A helical minibinder against a PPC domain-containing protein

The starting design is a minibinder of 69 residues that lies against its target, a PPC domain-containing protein, mainly through its third and fourth helices. The structures and binding effects described here, however reasonable they look, are computed and have not been measured.

Target sequence: MNGWGFAQSGTDRHGKSSGGDEGKLMKQKLLAQDASERTFILVLEEGDEAFSAISAFAAQADIAGASVTAIGAFSSATVGFFRIESRDYRKIPVAEQSEVLSAIGDIARDEAGSPSLHLHAVLGLEDGSTRGGHLLEGYVRPTLEVIIRESPTGLCRRKRPELGIALIELDAE

Starting design: DDEGLYDPDNPDNPAYAHYKKVEAAIKAGDEKAFYQAYYNLMLALYAKVKDPKDRLEISKTVLELRFFL

Predicted complex (target, then binder):
Amino acid sequence: MNGWGFAQSGTDRHGKSSGGDEGKLMKQKLLAQDASERTFILVLEEGDEAFSAISAFAAQADIAGASVTAIGAFSSATVGFFRIESRDYRKIPVAEQSEVLSAIGDIARDEAGSPSLHLHAVLGLEDGSTRGGHLLEGYVRPTLEVIIRESPTGLCRRKRPELGIALIELDAE
Amino acid sequence: DDEGLYDPDNPDNPAYAHYKKVEAAIKAGDEKAFYQAYYNLMLALYAKVKDPKDRLEISKTVLELRFFL
Repeated sequence: MNGWGFAQSGTDRHGKSSGGDEGKLMKQKLLAQDASERTFILVLEEGDEAFSAISAFAAQADIAGASVTAIGAFSSATVGFFRIESRDYRKIPVAEQSEVLSAIGDIARDEAGSPSLHLHAVLGLEDGSTRGGHLLEGYVRPTLEVIIRESPTGLCRRKRPELGIALIELDAE
Repeated sequence: DDEGLYDPDNPDNPAYAHYKKVEAAIKAGDEKAFYQAYYNLMLALYAKVKDPKDRLEISKTVLELRFFL
């Protein structure tokens, strides 16, 4: 079952009396603005998936280029190691509670002009060991605090077919 | 409420333009445009949908779609 059917079949929902403004799951605040450079904090909570939440915020705020840092915790996550030879990610599941010791990355516009998030994370486990890599998914619990700082100009990310990943491209400046 | 967000034909739906880009990509038979438009629709929905079960399903779709882009 793919997600296309989900969006088209949303008619199964009848919980409209519980809707309204209650239950907003993403909290955000503009912390600063200097010309086109905005700084935001997002406070993600249980029920949020970090990649989707940060990407959705970036799209809504029309972020063309930014740095991202975050700390918090996941109930479960998946990180990836990009294998250059095979041009794919080896997925490393973290099916247990973890501390987000760091999450660092950027947002750039992809070739279609949409925000594209690239985030690496180091996750601390209960025994003090770590797992790390490209953050593929992370289910927040209890919170993830995300700082997003816009760059002075936009950033562009283009898929590099010879490498099998999308990279920032500076020649459009 | 969330119910209005799933109505592709209401011009007052905040996601309306996203639904129309998906429909246009289907009509054109443009597979790359379809995956991009659908991904953008899912992000627009995730930003606004409040029901936790729906948010989980939308996020699963976002996570799958990014591998086609």

From helix 3, binder Leu43 and Tyr46 rest on a target helix, together covering its Ser52, Ala53, Ser55 and Ala56. From helix 4, binder Val62, Leu63 and Arg66 gather around target Phe51. Salt bridges join binder Arg55 to target Asp48, and binder Asp51 and Asp54 to target Arg13. The target's N-terminal loop also lays Trp4 and Phe6 against the binder. Each trial mutates the best design so far, the incumbent, and is compared with it.

The first trial, D54Q in helix 4, gives a better predicted binder. The aspartate forms a salt bridge with target Arg13, whereas the neutral glutamine has no lasting partner. Elsewhere, binder Gln36 gains a hydrogen bond to target Ser114, and the backbone of binder Leu69 gains one to target Lys159. These bonds to target strands may be worth more than an ion pair with a loop. D54Q is carried forward.

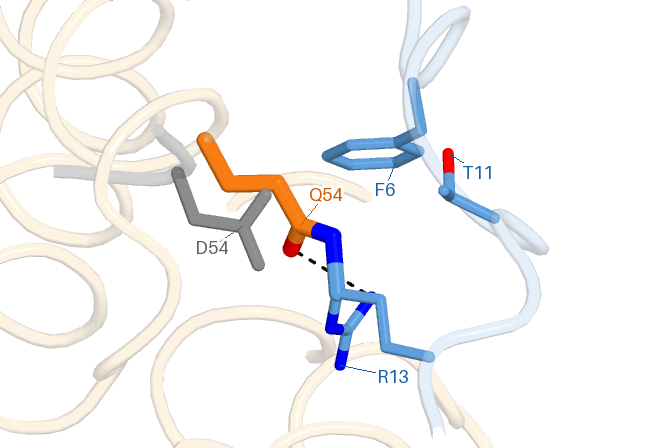
D54Q is shown with the old side chain in gray, the new one in orange, and target Phe6, Thr11 and Arg13 in blue. The close-ups each come from a single predicted structure, whose polar contacts are dashed; the description keeps to bonds found in a majority of the models.

T61A, also in helix 4, comes out ahead in the prediction. The threonine only grazes target Trp4, and the alanine makes no persistent contact, so the contacts do not explain the gain. Alanine favors a helix more than the beta-branched threonine does and may steady this part of the binder. The mutation joins the incumbent.

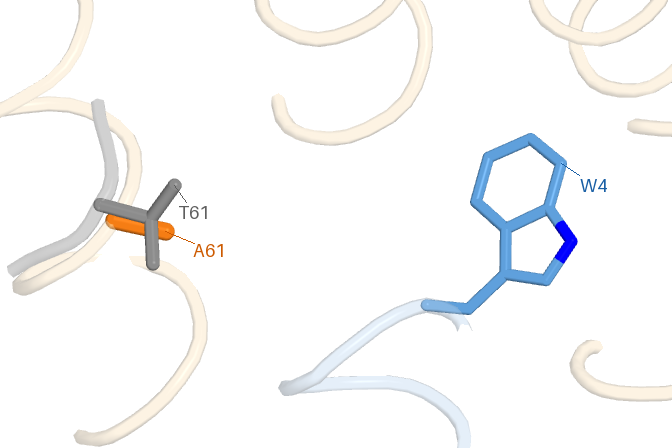
T61A is shown beside target Trp4.

L69Q, at the binder's C-terminus, ranks worse. The backbone of the leucine hydrogen-bonds to target Lys159, while the glutamine merely brushes that residue and target Asp110. Binder Phe34 gains packing on target Trp4, and binder Arg66 gains hydrogen bonds to target His134 and the backbone of target Leu135, but these apparently do not compensate. A side chain may thus matter for how it places its own backbone. Leu69 stays.

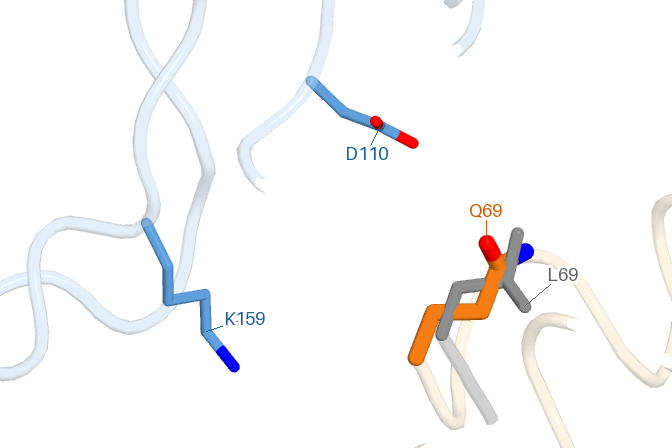
L69Q is shown with target Asp110 and Lys159.

With L43H, in helix 3, the design is a far poorer predicted binder. The leucine lies against Ser55 and Ala56 of the target helix. The variant adopts a different pose, in which the histidine hydrogen-bonds to the backbone of target Gly20 and meets target Gly23, Lys24 and Leu25. The small residues of the original patch probably suit an aliphatic side chain better than a polar ring, and the mutation is dropped.

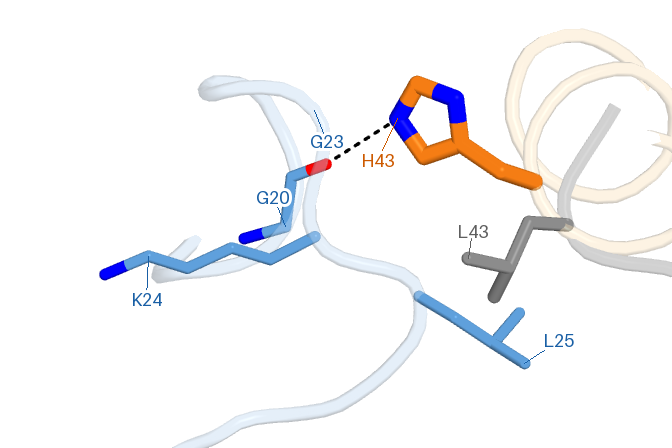
L43H is shown with target Gly20, Gly23, Lys24 and Leu25, the old binder laid onto the new pose.

E57Y, in helix 4, is far inferior by the score. In the incumbent the glutamate has no stable contact with the target, and the tyrosine variant cannot be placed on the target with confidence. No lost contact accounts for this, although a bulky aromatic ring may be hard to accommodate near the target's N-terminal loop. The incumbent stands.

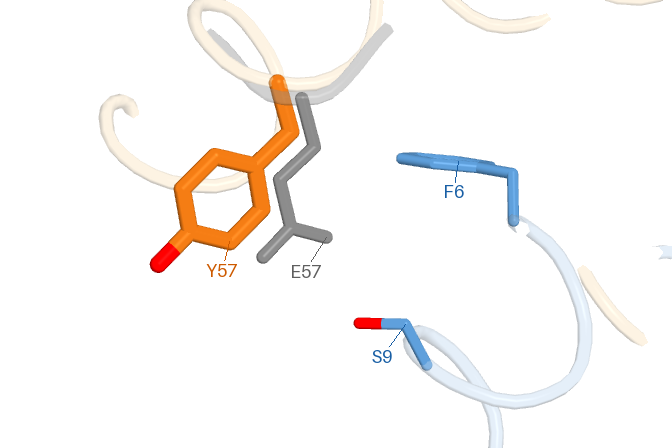
E57Y is shown near target Phe6 and Ser9, the variant laid onto the earlier design's pose.

E57R, at the same position, ranks about level with the incumbent. Unlike the glutamate, the arginine reaches target Gly5, touching it and hydrogen-bonding to its backbone, and binder Leu45 gains packing against target Phe6. The position seems to accept a flexible side chain of either charge, which suggests that the difficulty with tyrosine lies in its rigid, less polar ring. The added contacts bring no predicted advantage, and Glu57 is retained.

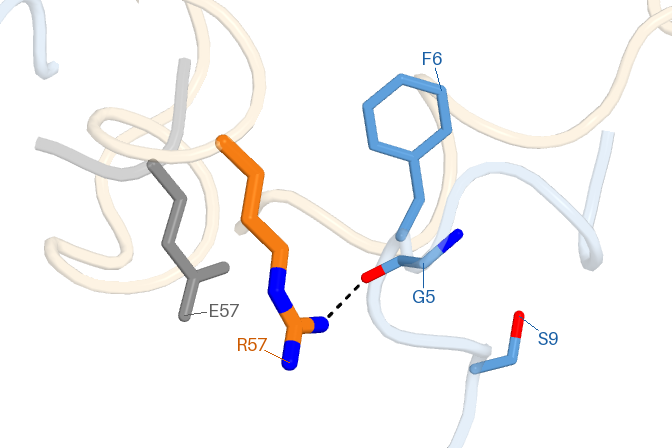
E57R is shown with target Gly5, Phe6 and Ser9.

L43K falls far behind in the prediction. Where the leucine covers target Ser55 and Ala56, the lysine leaves the binder without a reliable placement. Burying a charge on this uncharged patch would be costly. Together with the histidine result, this suggests that the position needs a nonpolar side chain, and Leu43 remains.

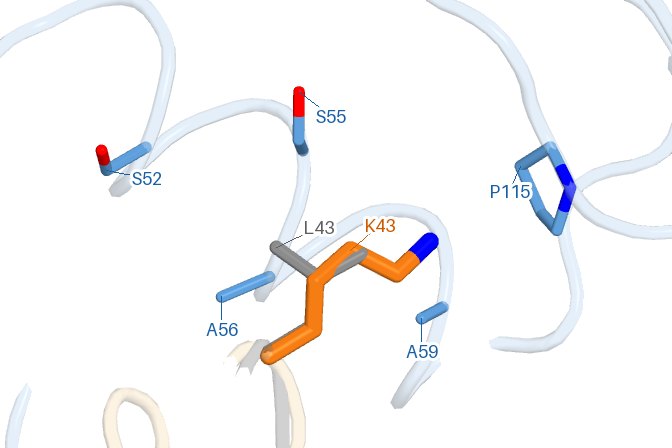
L43K is shown with target Ser52, Ser55, Ala56, Ala59 and Pro115, the variant laid onto the earlier design's pose.

K48R, in helix 3, is superior by the score. The lysine makes glancing contact with target Leu25 and Gln60, and the arginine touches these and target Gly23 just as lightly. The pose shifts, however, and binder Arg55 now lies against target Leu25. Since the charge is conserved, the benefit may come from this reseating more than from any bond made by the new side chain. K48R is kept, making the incumbent D54Q+T61A+K48R.

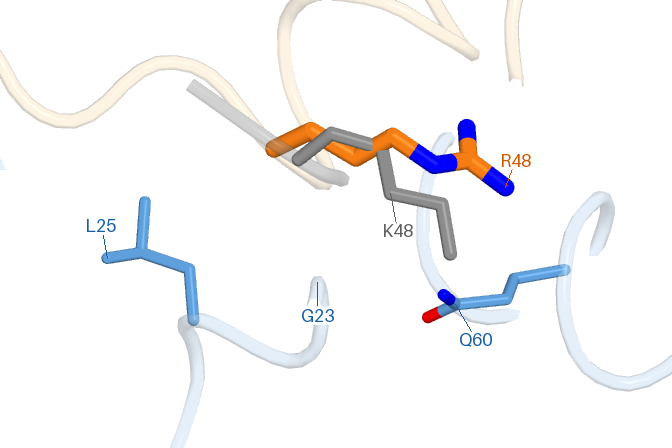
K48R is shown with target Gly23, Leu25 and Gln60.

E64D, in helix 4, yields a poorer predicted binder. The glutamate rests against target Trp4, and the aspartate, shorter by a methylene group, does not hold that contact. Binder Leu43 also loses its packing on target Pro115, while binder Lys32 gains a salt bridge with target Glu111. The setback could reflect the looser fit of Leu43 or the low helix propensity of aspartate, and need not arise at the tryptophan. The mutation is not kept.

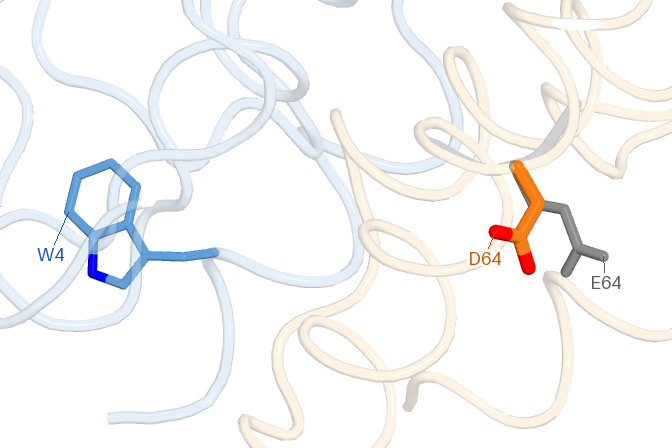
E64D is shown beside target Trp4.

F68L, near the end of helix 4, leaves the ranking essentially unchanged. The phenylalanine only skims target Trp4, and the leucine has no regular contact. The aromatic ring appears to contribute little to the interface, and the incumbent continues with Phe68.

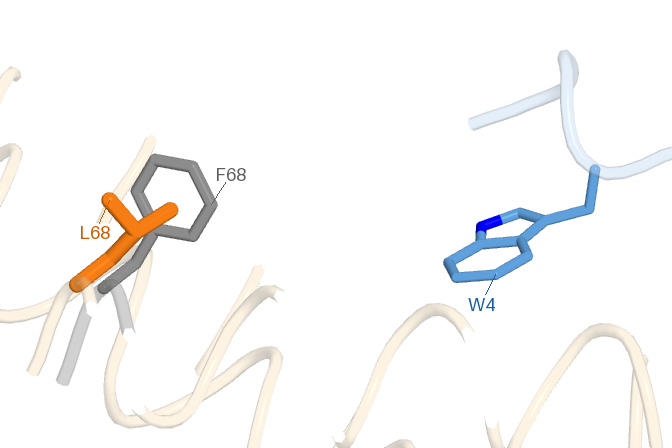
F68L is shown with target Trp4.

P8E, in a loop near the binder's N-terminus, comes out about even in the prediction. The proline has no settled contact, whereas the glutamate forms a salt bridge with target Arg13. The pose shifts, bringing binder Glu31 against target Phe6 and binder Phe68 against target Asn2. As in the first trial, an ion pair with target Arg13 seems to be worth little, perhaps because water competes for both charges. Pro8 stays.

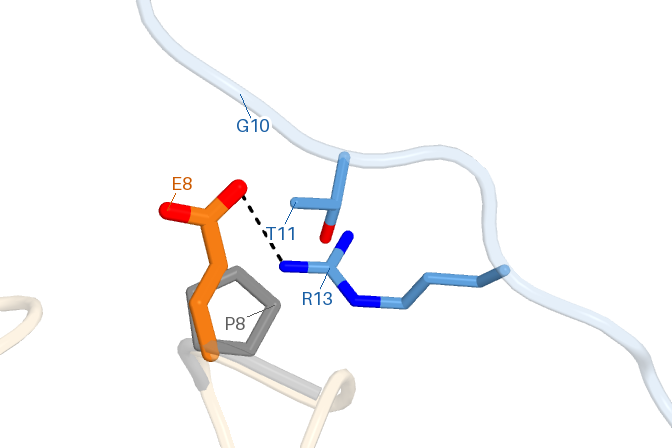
P8E is shown with target Gly10, Thr11 and Arg13, the old binder laid onto the new pose.

D7E, in the same loop, is roughly equivalent by the score. Neither acid engages the target consistently, so lengthening the side chain at constant charge has little to act on. The incumbent is unchanged.

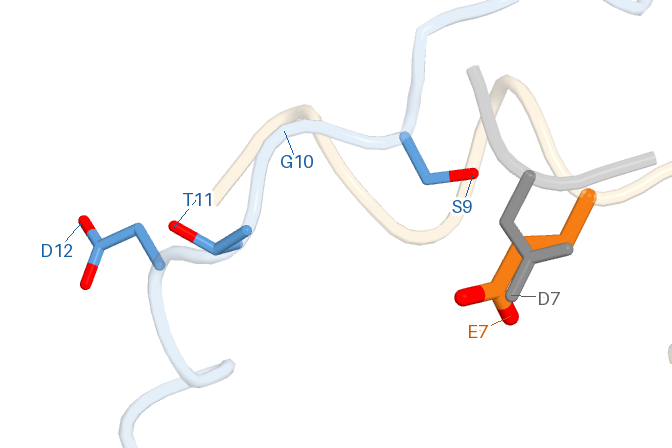
D7E is shown with target Ser9, Gly10, Thr11 and Asp12.

Y46K, in helix 3, ranks far worse. The tyrosine spreads over target Ser52, Ala53 and Ala56 and hydrogen-bonds to the backbone of target Glu49. With lysine the binder sits in another pose, the new side chain bonding to the backbone of target Leu25 and pairing with target Glu45. A narrow, charged chain presumably cannot replace a flat ring that both covers small residues and positions a hydroxyl group. Tyr46 is retained.

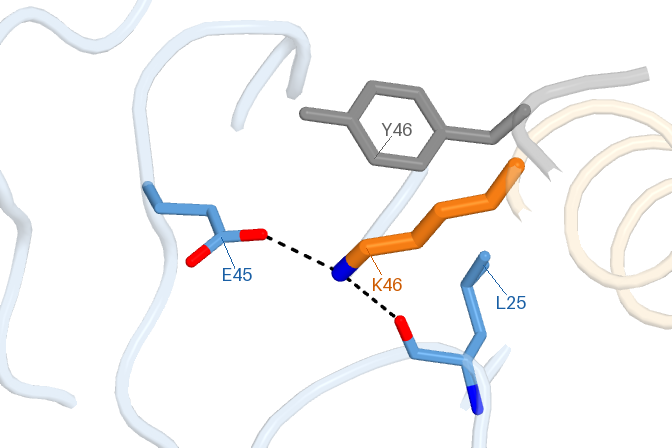
Y46K is shown with target Leu25 and Glu45, the old binder laid onto the new pose.

R55Y, in helix 4, makes a much poorer predicted binder. The arginine forms a salt bridge with target Asp48 and leans on target Leu25, while the tyrosine variant has no trustworthy pose. Tyrosine offers nonpolar surface but no positive charge, so loss of the ion pair is a likely cause, though a poor fit of the ring may contribute. Arg55 stays.

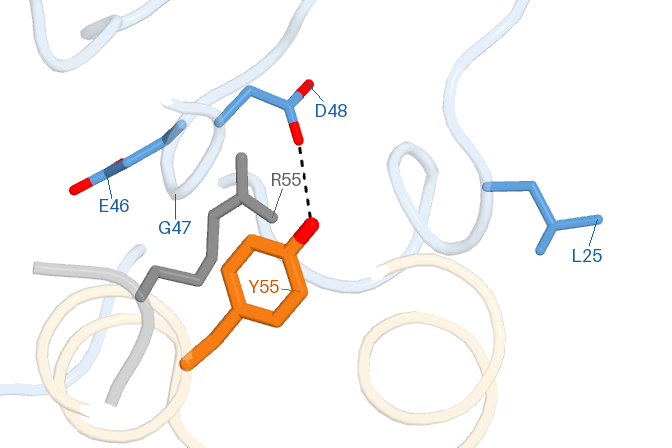
R55Y is shown with target Leu25, Glu46, Gly47 and Asp48.

F34I, in helix 3, comes out behind in the prediction. In the incumbent the phenylalanine lies against target Met1, a contact the isoleucine does not maintain. The pose shifts, and binder Tyr46 gains a hydrogen bond to target Asp48 without making up the difference. Hydrophobicity alone seems insufficient here, and the reach or shape of the ring may matter. The mutation is discarded.

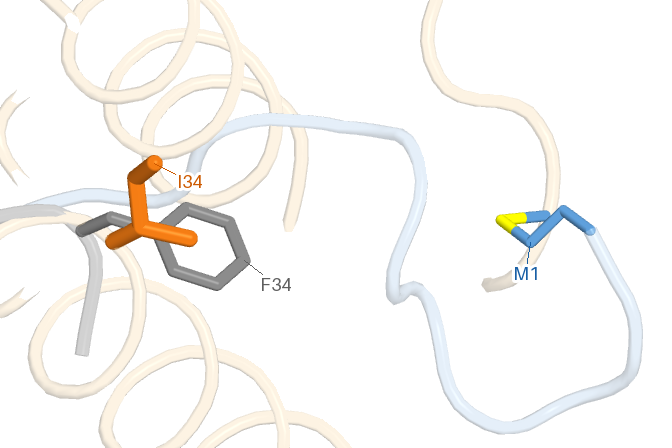
F34I is shown beside target Met1.

E64R ranks about the same as the incumbent. The arginine gives up the glutamate's contact with target Trp4, as aspartate does, yet without a clear penalty. Neither that contact nor the negative charge therefore seems essential, and a long side chain that favors a helix may be enough. Glu64 is left in place.

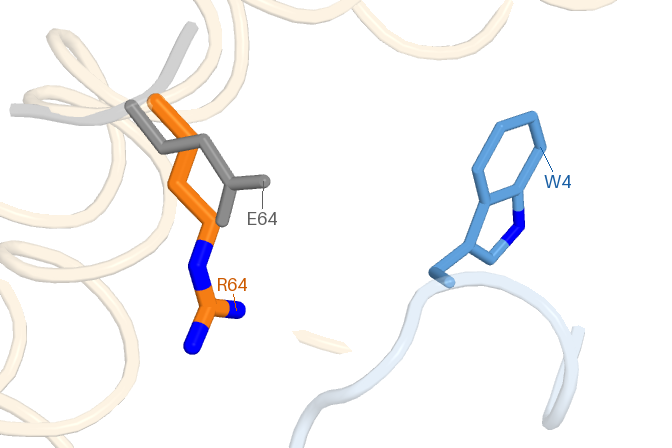
E64R is shown with target Trp4.

The best design overall is D54Q+T61A+K48R. It ranks far better than the starting design, and its interface is predicted with confidence.

Final design: DDEGLYDPDNPDNPAYAHYKKVEAAIKAGDEKAFYQAYYNLMLALYARVKDPKQRLEISKAVLELRFFL

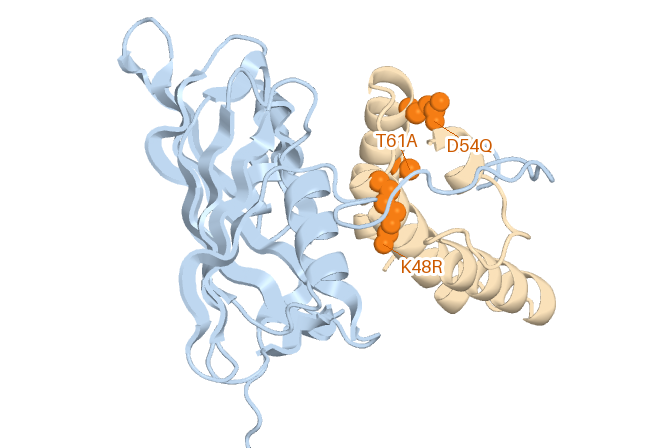
The whole final complex is shown with the target in pale blue, the binder in pale orange, and the side chains of D54Q+T61A+K48R as orange spheres.

The predictions favor a binder that covers the small residues of the target helix from Ser52 to Ala56 with uncharged side chains: an aliphatic one at binder position 43, which also reaches target Pro115, and a tyrosine at 46, which also bonds to the backbone of target Glu49. They favor arginine at binder position 55, against target Asp48 and Leu25. Binder Val62, Leu63 and Arg66 surround target Phe51, and binder Gln36 and Asn40 hydrogen-bond to target Ser114, though no trial tests these positions. Around this core, the preferred binder residues are phenylalanine at 34, arginine at 48, glutamine at 54, alanine at 61 and leucine at 69.

The predictions disfavor polar or charged replacements for binder Leu43, lysine at 46, tyrosine at 55 or 57, and aspartate at 64. New polar bonds to Gly5 or Arg13 in the target's N-terminal loop bring no evident return. The modelled gains come instead from modest substitutions that make little contact themselves and leave the core intact.